The target is a thioesterase from Bacteroidota.

Target sequence: MSRIKLSIPDHFDYLTQMKLRIYDMNYGSHMGNDSVLSIVHEARVRFLASINAEEKNFYGLLLLMADSAIVYKKEAFYGDLLEIKISVSEIYSHGFELFYLISNVSHNLEIARIKTGMVCCDPITRKINRLPKKFAQKFR

Starting binder sequence: GLAPMTAVEDENGEVTVTVAGKEYKFSGTDEEKLARLREIYRDYLRENFPGAEPYIEELDRRQ

Predicted complex (target, then binder):
């Protein structure tokens, strides 16, 4: 492959569905970077809620998105029902990666792959902090 | 808040990176693109996350 390596993981930890709205459309005909990241952000918040966590209170820490990588496959349009599958794809000493697979439900058509690098920080100092062991143990 | 580093690869294999309001565009082999991404990311982490050097070393080792 002649692109950023975003290999689909063998396992997904969470699934949610969202309808694509008019304000998710970019100028032109497809989702823009900001719209994709907003959709991914909502999915991430839902995932965290499913494990009784929040970005502002992640086991008492602050969880920040340090980076993202996006690979577009197909366009998505107003009114499409999207499925977003999330994997905790890598765990590191001070953070983890989330992989997101976005599909069109009606046609099982892959729309995009996204990876976000998440880092833990002290909520006051914003210094990087070790990932809570409870989280690491839950997702290995 | 802090704006993250964002990388997008288009269907032609061109990578666009946005970080701190700047844009970088590059093409090349997968190895060349990944090397540029890693370099930009290390600098981003050093600039924005005090105490990040041991984490950066772990990321490099595992890639």
């Amino acid at each position: 492959m002649s692109r950023i390596k975003l290999s689909i993981p063998d396992h997904f930890d969470y699934l949610t569905q969202m309808k694509l709205r008019i304000y998710d459309m970019n100028y032109g005909s497809h989702m823009g970077n900001d719209s994709v990241l907003s959709i991914v952000h909502e999915a991430r918040v839902r995932f965290l809620a499913s494990i009784n966590a929040e970005e502002k209170n992640f086991y008492g820490l602050l969880l920040l998105m340090a980076d993202s990588a996006i690979v577009y496959k197909k366009e998505a349009f107003y009114g499409d029902l999207l499925e977003i599958k999330i994997s905790v794809s890598e765990i590191y000493s001070h953070g983890f990666e989330l992989f997101y697979l976005i599909s069109n439900v009606s046609h099982n058509l892959e729309i995009a792959r996204i990876k976000t690098g998440m880092v833990c920080c002290d909520p006051i100092t914003r210094k990087i902090n070790r990932l809570p062991k409870k989280f690491a143990q839950k997702f290995r | 808040g802090l704006a993250p580093m964002t990388a997008v690869e288009d269907e032609n294999g061109e990578v666009t990176v946005t970080v701190a309001g700047k844009e970088y565009k590059f093409s090349g082999t997968d190895e060349e693109k990944l090397a540029r991404l890693r370099e930009i990311y290390r600098d981003y982490l050093r600039e924005n996350f005090p105490g990040a050097e041991p984490y950066i070393e772990e990321l490099d080792r595992r890639q």

All structures are models, and whether a mutation strengthens, weakens or maintains binding is decided by computation, not by measurement.

Round 1 introduces T6I and L34Q into the starting binder, and predicted binding is improved. In the binder's first strand, T6 hydrogen-bonds to target S68, whereas I6 rests against target L37, trading a polar contact for a hydrophobic one. In the first helix, L34 has no stable contact and Q34 only grazes target I4. The new packing may explain the gain, but neither mutation is tested alone. Both are carried forward.

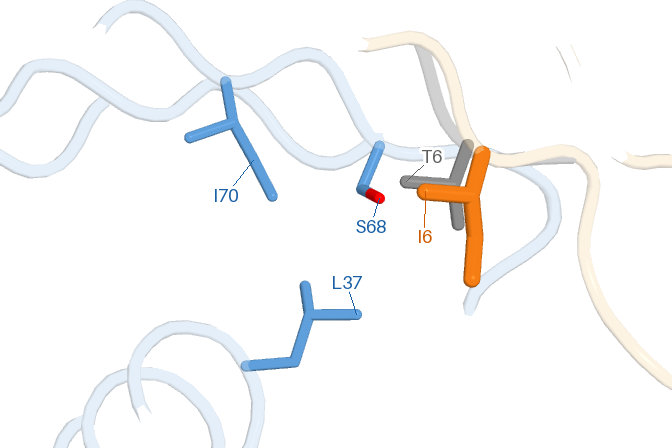
T6I beside target L37, S68 and I70, with the old side chain in gray, the new one in orange and target residues in blue. Each close-up shows one of several predicted models, with close polar atoms joined by dashes; only those that persist from model to model count as bonds in the text.

Round 2 pairs P4A with G51A and yields a much poorer predicted binder, for which no reliable pose is found. Binder P4, just before the first strand, lies against target M65 and A66, while the loop residue G51 brushes target K127 and I128. Losing proline's rigidity or glycine's backbone freedom could each unsettle these loops. The pair is discarded.

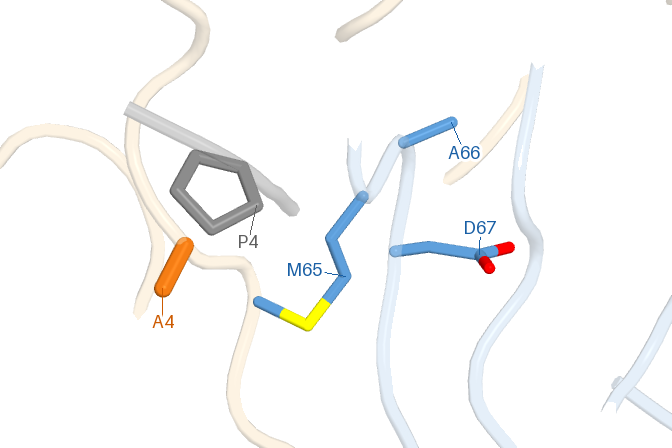
P4A with target M65, A66 and D67.

With I6P and Y55F in round 3, predicted binding is sharply reduced and the complex cannot be modelled with confidence. Binder I6 contacts target L37, and Y55, in the second helix, contacts target Y92, H94 and I128. Proline is the likelier cause, since it lacks a backbone NH and would distort a strand whose neighbouring residues pair with the target. The running best stands.

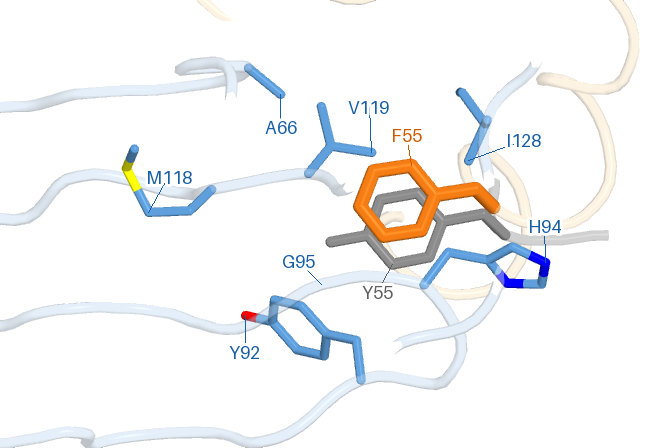
Y55F among target residues including Y92, H94, V119 and I128.

Round 4 tests A7I and Y55K, and the result is a far poorer predicted binder without a dependable pose. Binder A7 forms backbone hydrogen bonds with target S68 and I70. A branched isoleucine may crowd this pairing, or lysine may be a poor substitute for the ring of Y55 against target Y92, H94 and I128. The two effects cannot be separated, and neither mutation is kept.

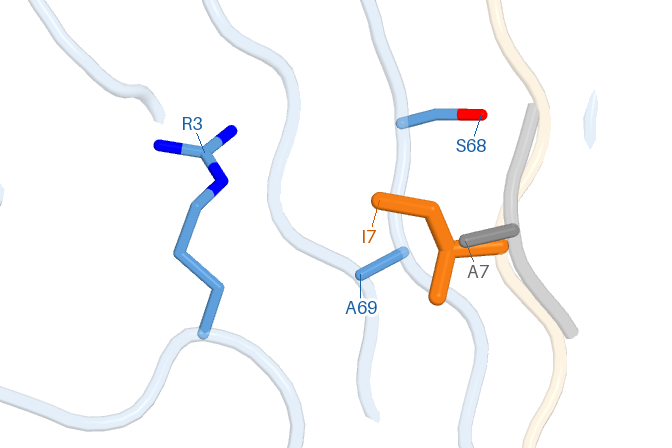
A7I with target R3, S68 and A69.

In round 5, Y55F alone leaves predicted binding essentially unchanged. Phenylalanine preserves the contacts with target Y92, H94 and I128 and also reaches V119. The tyrosine hydroxyl therefore appears dispensable, which points to I6P as the source of the loss in round 3. The running best retains Y55.

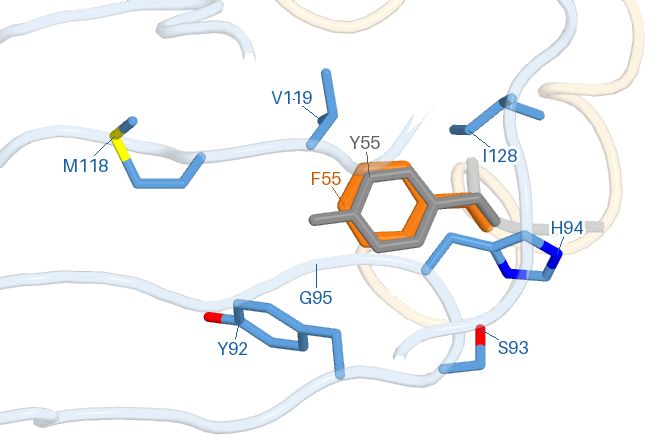
Y55F near target Y92, H94, V119 and I128.

Round 6 makes the single mutation M5L, and predicted binding is greatly reduced. Both residues form backbone hydrogen bonds from the binder's first strand to target A66 and S68, and both lie against D67, but leucine lacks methionine's contact with target M1. A slender, flexible side chain may fit better here, although the contacts scarcely account for so large a drop. M5 stays.

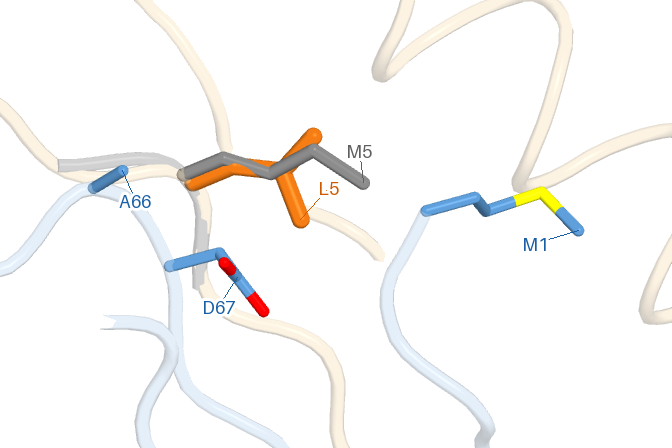
M5L with target M1, A66 and D67.

Round 7 combines V8I, L37A and E58Q, giving a much poorer predicted binder with no trustworthy pose. In the running best, binder V8 touches target I70, binder L37 touches target M1, and binder E58 lies along target Y92 while hydrogen-bonding to S93. Alanine could leave a gap beside the first helix, and glutamine's neutral amide could weaken the bonds to S93. No single cause is established, and all three are dropped.

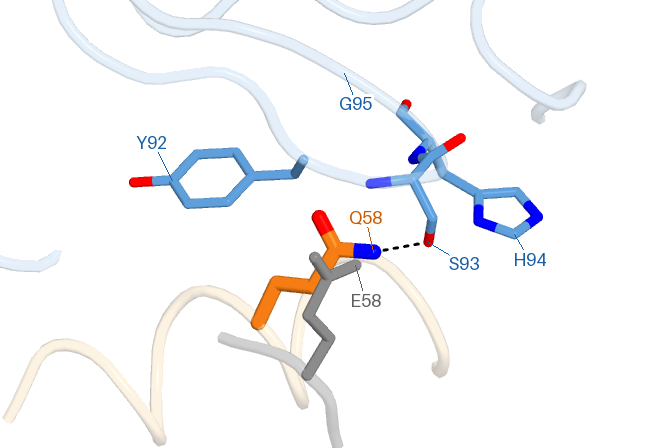
E58Q with target Y92, S93, H94 and G95.

A7W, in round 8, produces a better predicted binder. Tryptophan keeps the backbone hydrogen bonds to target S68 and I70, and adds packing against target I4 and A69 and a hydrogen bond to D67. Its broad, flat indole ring probably covers surface that alanine leaves exposed, so the loss in round 4 is unlikely to reflect a simple lack of room at this position. A7W joins the running best.

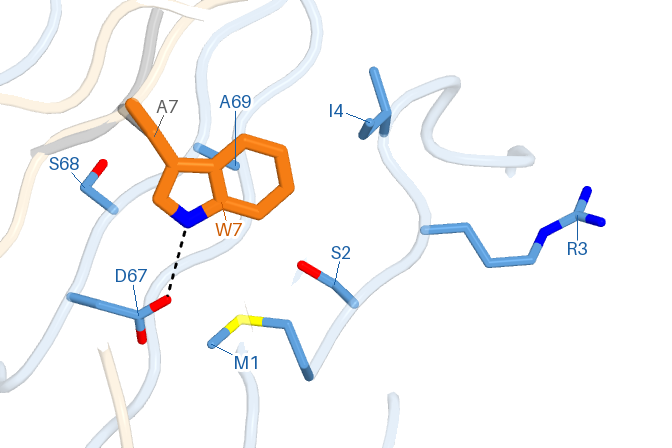
A7W among target residues including I4, D67, S68 and A69.

Round 9 tests V8T, and predicted binding remains about the same. Threonine has nearly the shape of valine, also suits a strand, and makes the same contact with target I70. This position evidently tolerates a hydroxyl in place of a methyl group. The running best keeps V8.

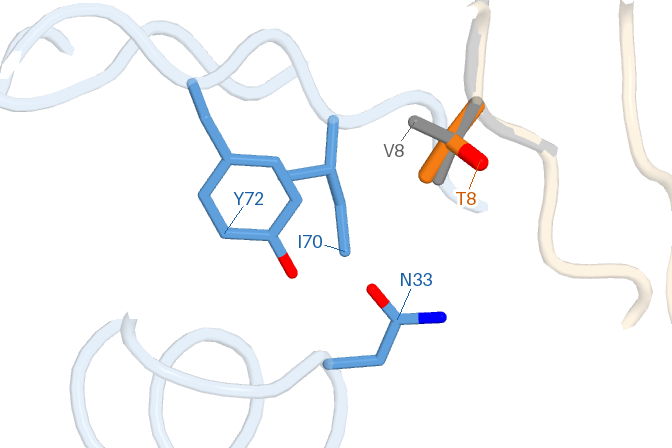
V8T with target N33, I70 and Y72.

F49I follows in round 10, with little effect on predicted binding. From the loop between the binder's helices, F49 reaches a hydrophobic patch formed by target L64, A66, V119 and C121, whereas isoleucine contacts I128 instead. Elsewhere, binder D30 gains a hydrogen bond to target S2 and binder P50 meets target R126, while binder Y41 loses its hydrogen bond to target D67. These gains and losses may offset one another. The mutation is not adopted.

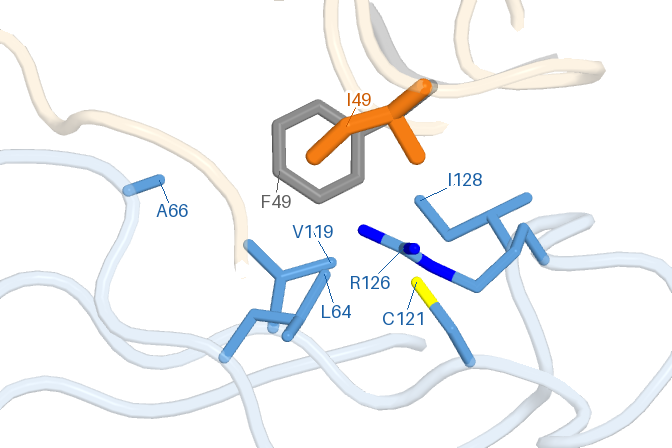
F49I with target L64, A66, V119, C121, R126 and I128.

Round 11 brings together W7I, E58Q and R62L. Predicted binding is strongly reduced, and no convincing pose emerges. The mutations remove the binder's indole from target I4 and A69, neutralize its glutamate at target S93, and take away an arginine that forms a salt bridge with target E90, hydrogen-bonds to the I91 backbone and lies against Y92. Leucine can make neither of those polar interactions. Any of the three could contribute, and none is retained.

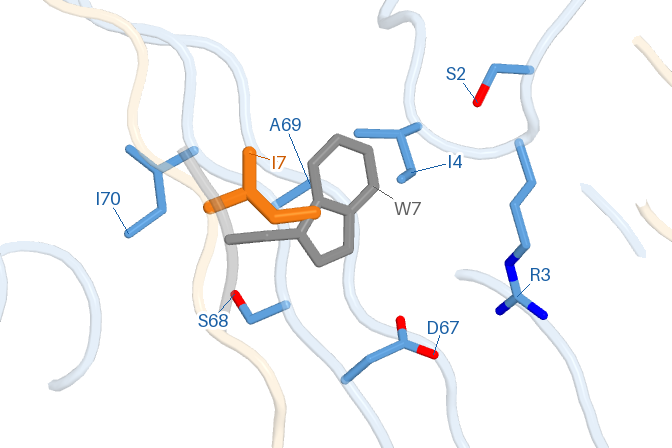
W7I among target residues including I4, D67, S68, A69 and I70.

The round 12 variant carries M5F, R38Q and R62T and is a markedly poorer predicted binder. Binder F5 keeps methionine's contacts, and Q38 touches target M1 where R38 has no lasting contact. T62, however, loses the salt bridge to target E90 and the contacts with I91 and Y92. Binder W7 picks up target L6, but binder P4 and Y41 both come away from target A66. The short threonine and the bulky ring at position 5 are both plausible causes. The running best is unchanged.

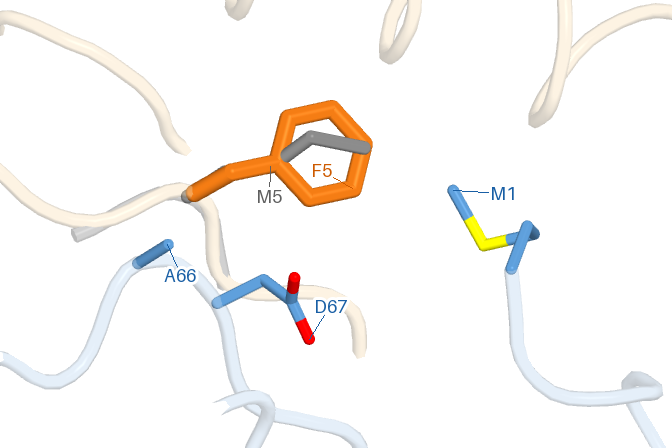
M5F with target M1, A66 and D67.

In round 13, D60E makes no appreciable difference to predicted binding. Neither residue at this position in the binder's second helix engages the target consistently, and the negative charge is conserved, which fits the neutral result. D60 remains.

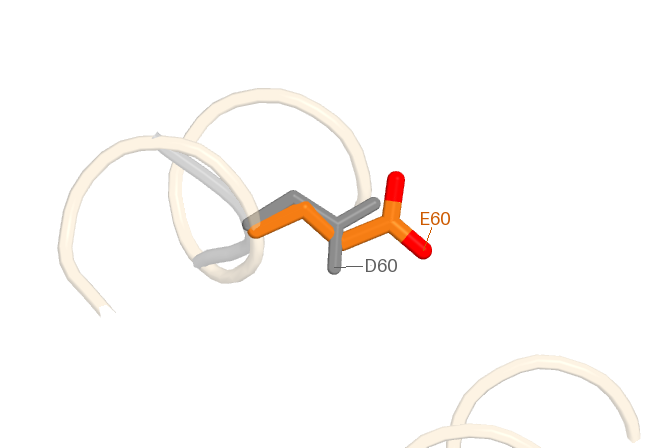
D60E, with no target residue near enough to be drawn.

Round 14 applies A52L and Y55S, and predicted binding is heavily reduced, with no credible pose. Both lie in the binder's second helix, where A52 only skims target I128 and Y55 lies against target Y92, H94 and I128. Serine is probably too small to replace the ring, and leucine may crowd the space near I128. Both mutations are set aside.

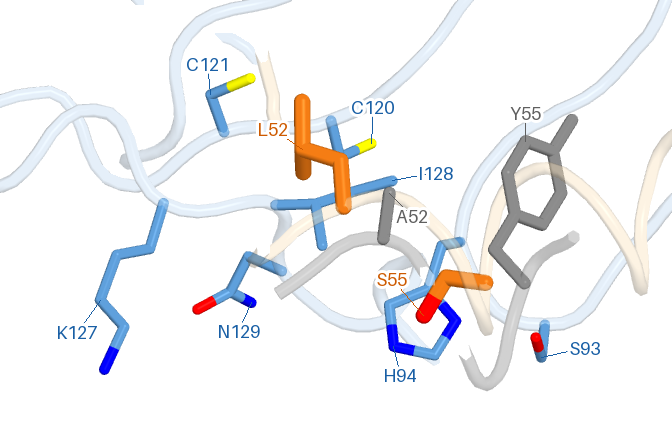
Y55S and A52L, overlaid on the earlier design's pose, near target residues including S93, H94, K127 and I128.

V8M and L59M, in round 15, give a much poorer predicted binder. Binder V8 sits against target I70, while M8 only brushes target N33, I70 and Y72. Binder L59 contacts target Y92, while M59 moves to H94. Binder P4 and Y41 lose target A66, and Y41 hydrogen-bonds to target H94 instead of D67. New contacts also appear from binder L2 to target L64 and from binder Y55 to target S93. The pattern suggests that the binder shifts into a less favorable position, and the pair is rejected.

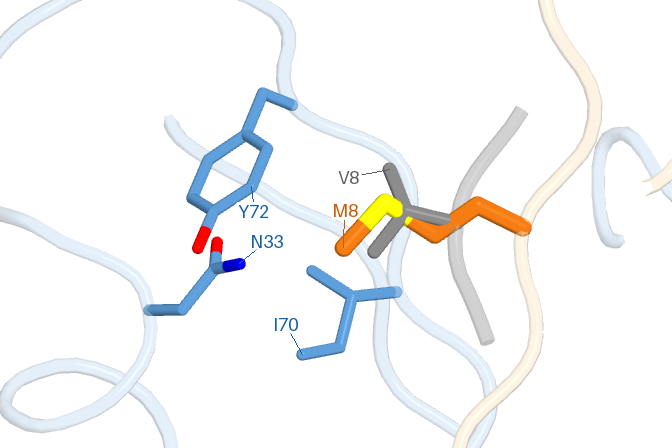
V8M with target N33, I70 and Y72.

Round 16 introduces V8T, E9Q and Y55H, and predicted binding is improved. Binder T8 maintains the contact with target I70. Binder E9 lies against target I4, and Q9 adds a hydrogen bond to the I4 backbone and contact with R3, perhaps because its amide can donate hydrogen bonds as well as accept them. Binder H55 keeps a ring against target Y92 and H94 but releases I128, which binder F49 now contacts. Since V8T alone is neutral, the gain probably involves E9Q, Y55H or their combination. All three are carried forward.

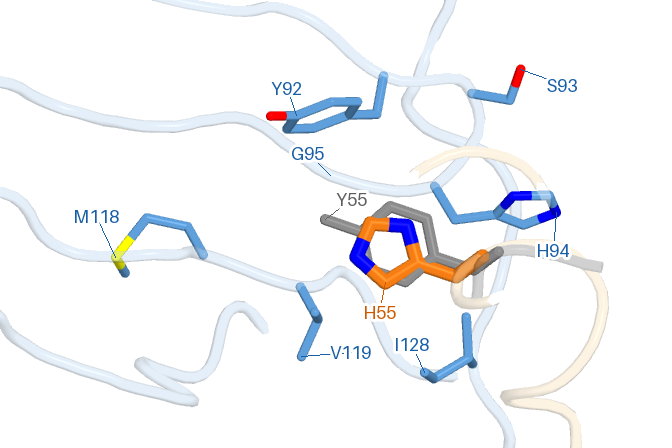
Y55H near target Y92, H94, V119 and I128.

The round 16 design is the best overall. It carries T6I, A7W, V8T, E9Q, L34Q and Y55H, has a confidently modelled interface, and is a far better predicted binder than the starting design.

Final binder sequence: GLAPMIWTQDENGEVTVTVAGKEYKFSGTDEEKQARLREIYRDYLRENFPGAEPHIEELDRRQ

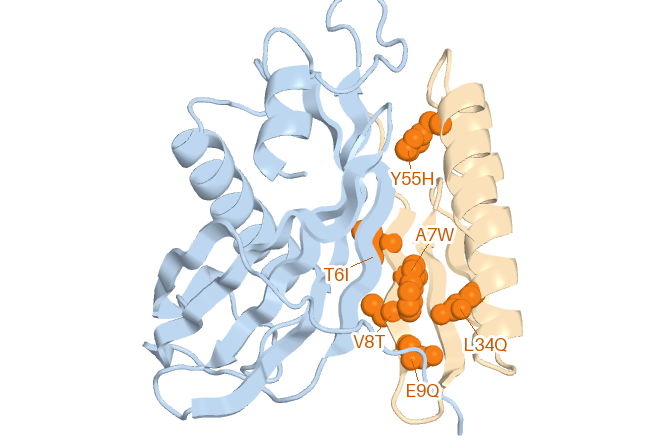
The whole final complex, with the target in pale blue, the binder in pale orange and the side chains that differ from the start as orange spheres.

For this target, the predictions favor a binder strand that pairs through positions 5 and 7 with the backbone of target A66, S68 and I70. Along it they favor methionine at 5, tryptophan at 7 against target I4 and A69, and a small branched residue, valine or threonine, at 8. Isoleucine at 6, facing target L37, and glutamine at 9, reaching target R3 and I4, are supported only as parts of combinations. In the final model, binder D30, K33 and Q34 also engage the target's N-terminal segment, and binder P4, Y41 and Y44 cover target A66.

Beyond the strand, the models favor a hydrophobic residue at binder position 49, where phenylalanine and isoleucine both serve, next to P50 and its backbone hydrogen bond to target I128. The second helix appears to need an aromatic ring at 55 against target Y92 and H94, and the best design retains L59 against target Y92, E58 bonded to target S93 and R62 paired with target E90.

The predictions most clearly disfavor leucine at binder position 5 and, by inference, proline within the strand. Isoleucine at 7, lysine or serine at 55, and replacements of P4, E58, L59 or R62 appear only in much poorer predicted binders. They warrant caution, although each is tested only alongside other mutations.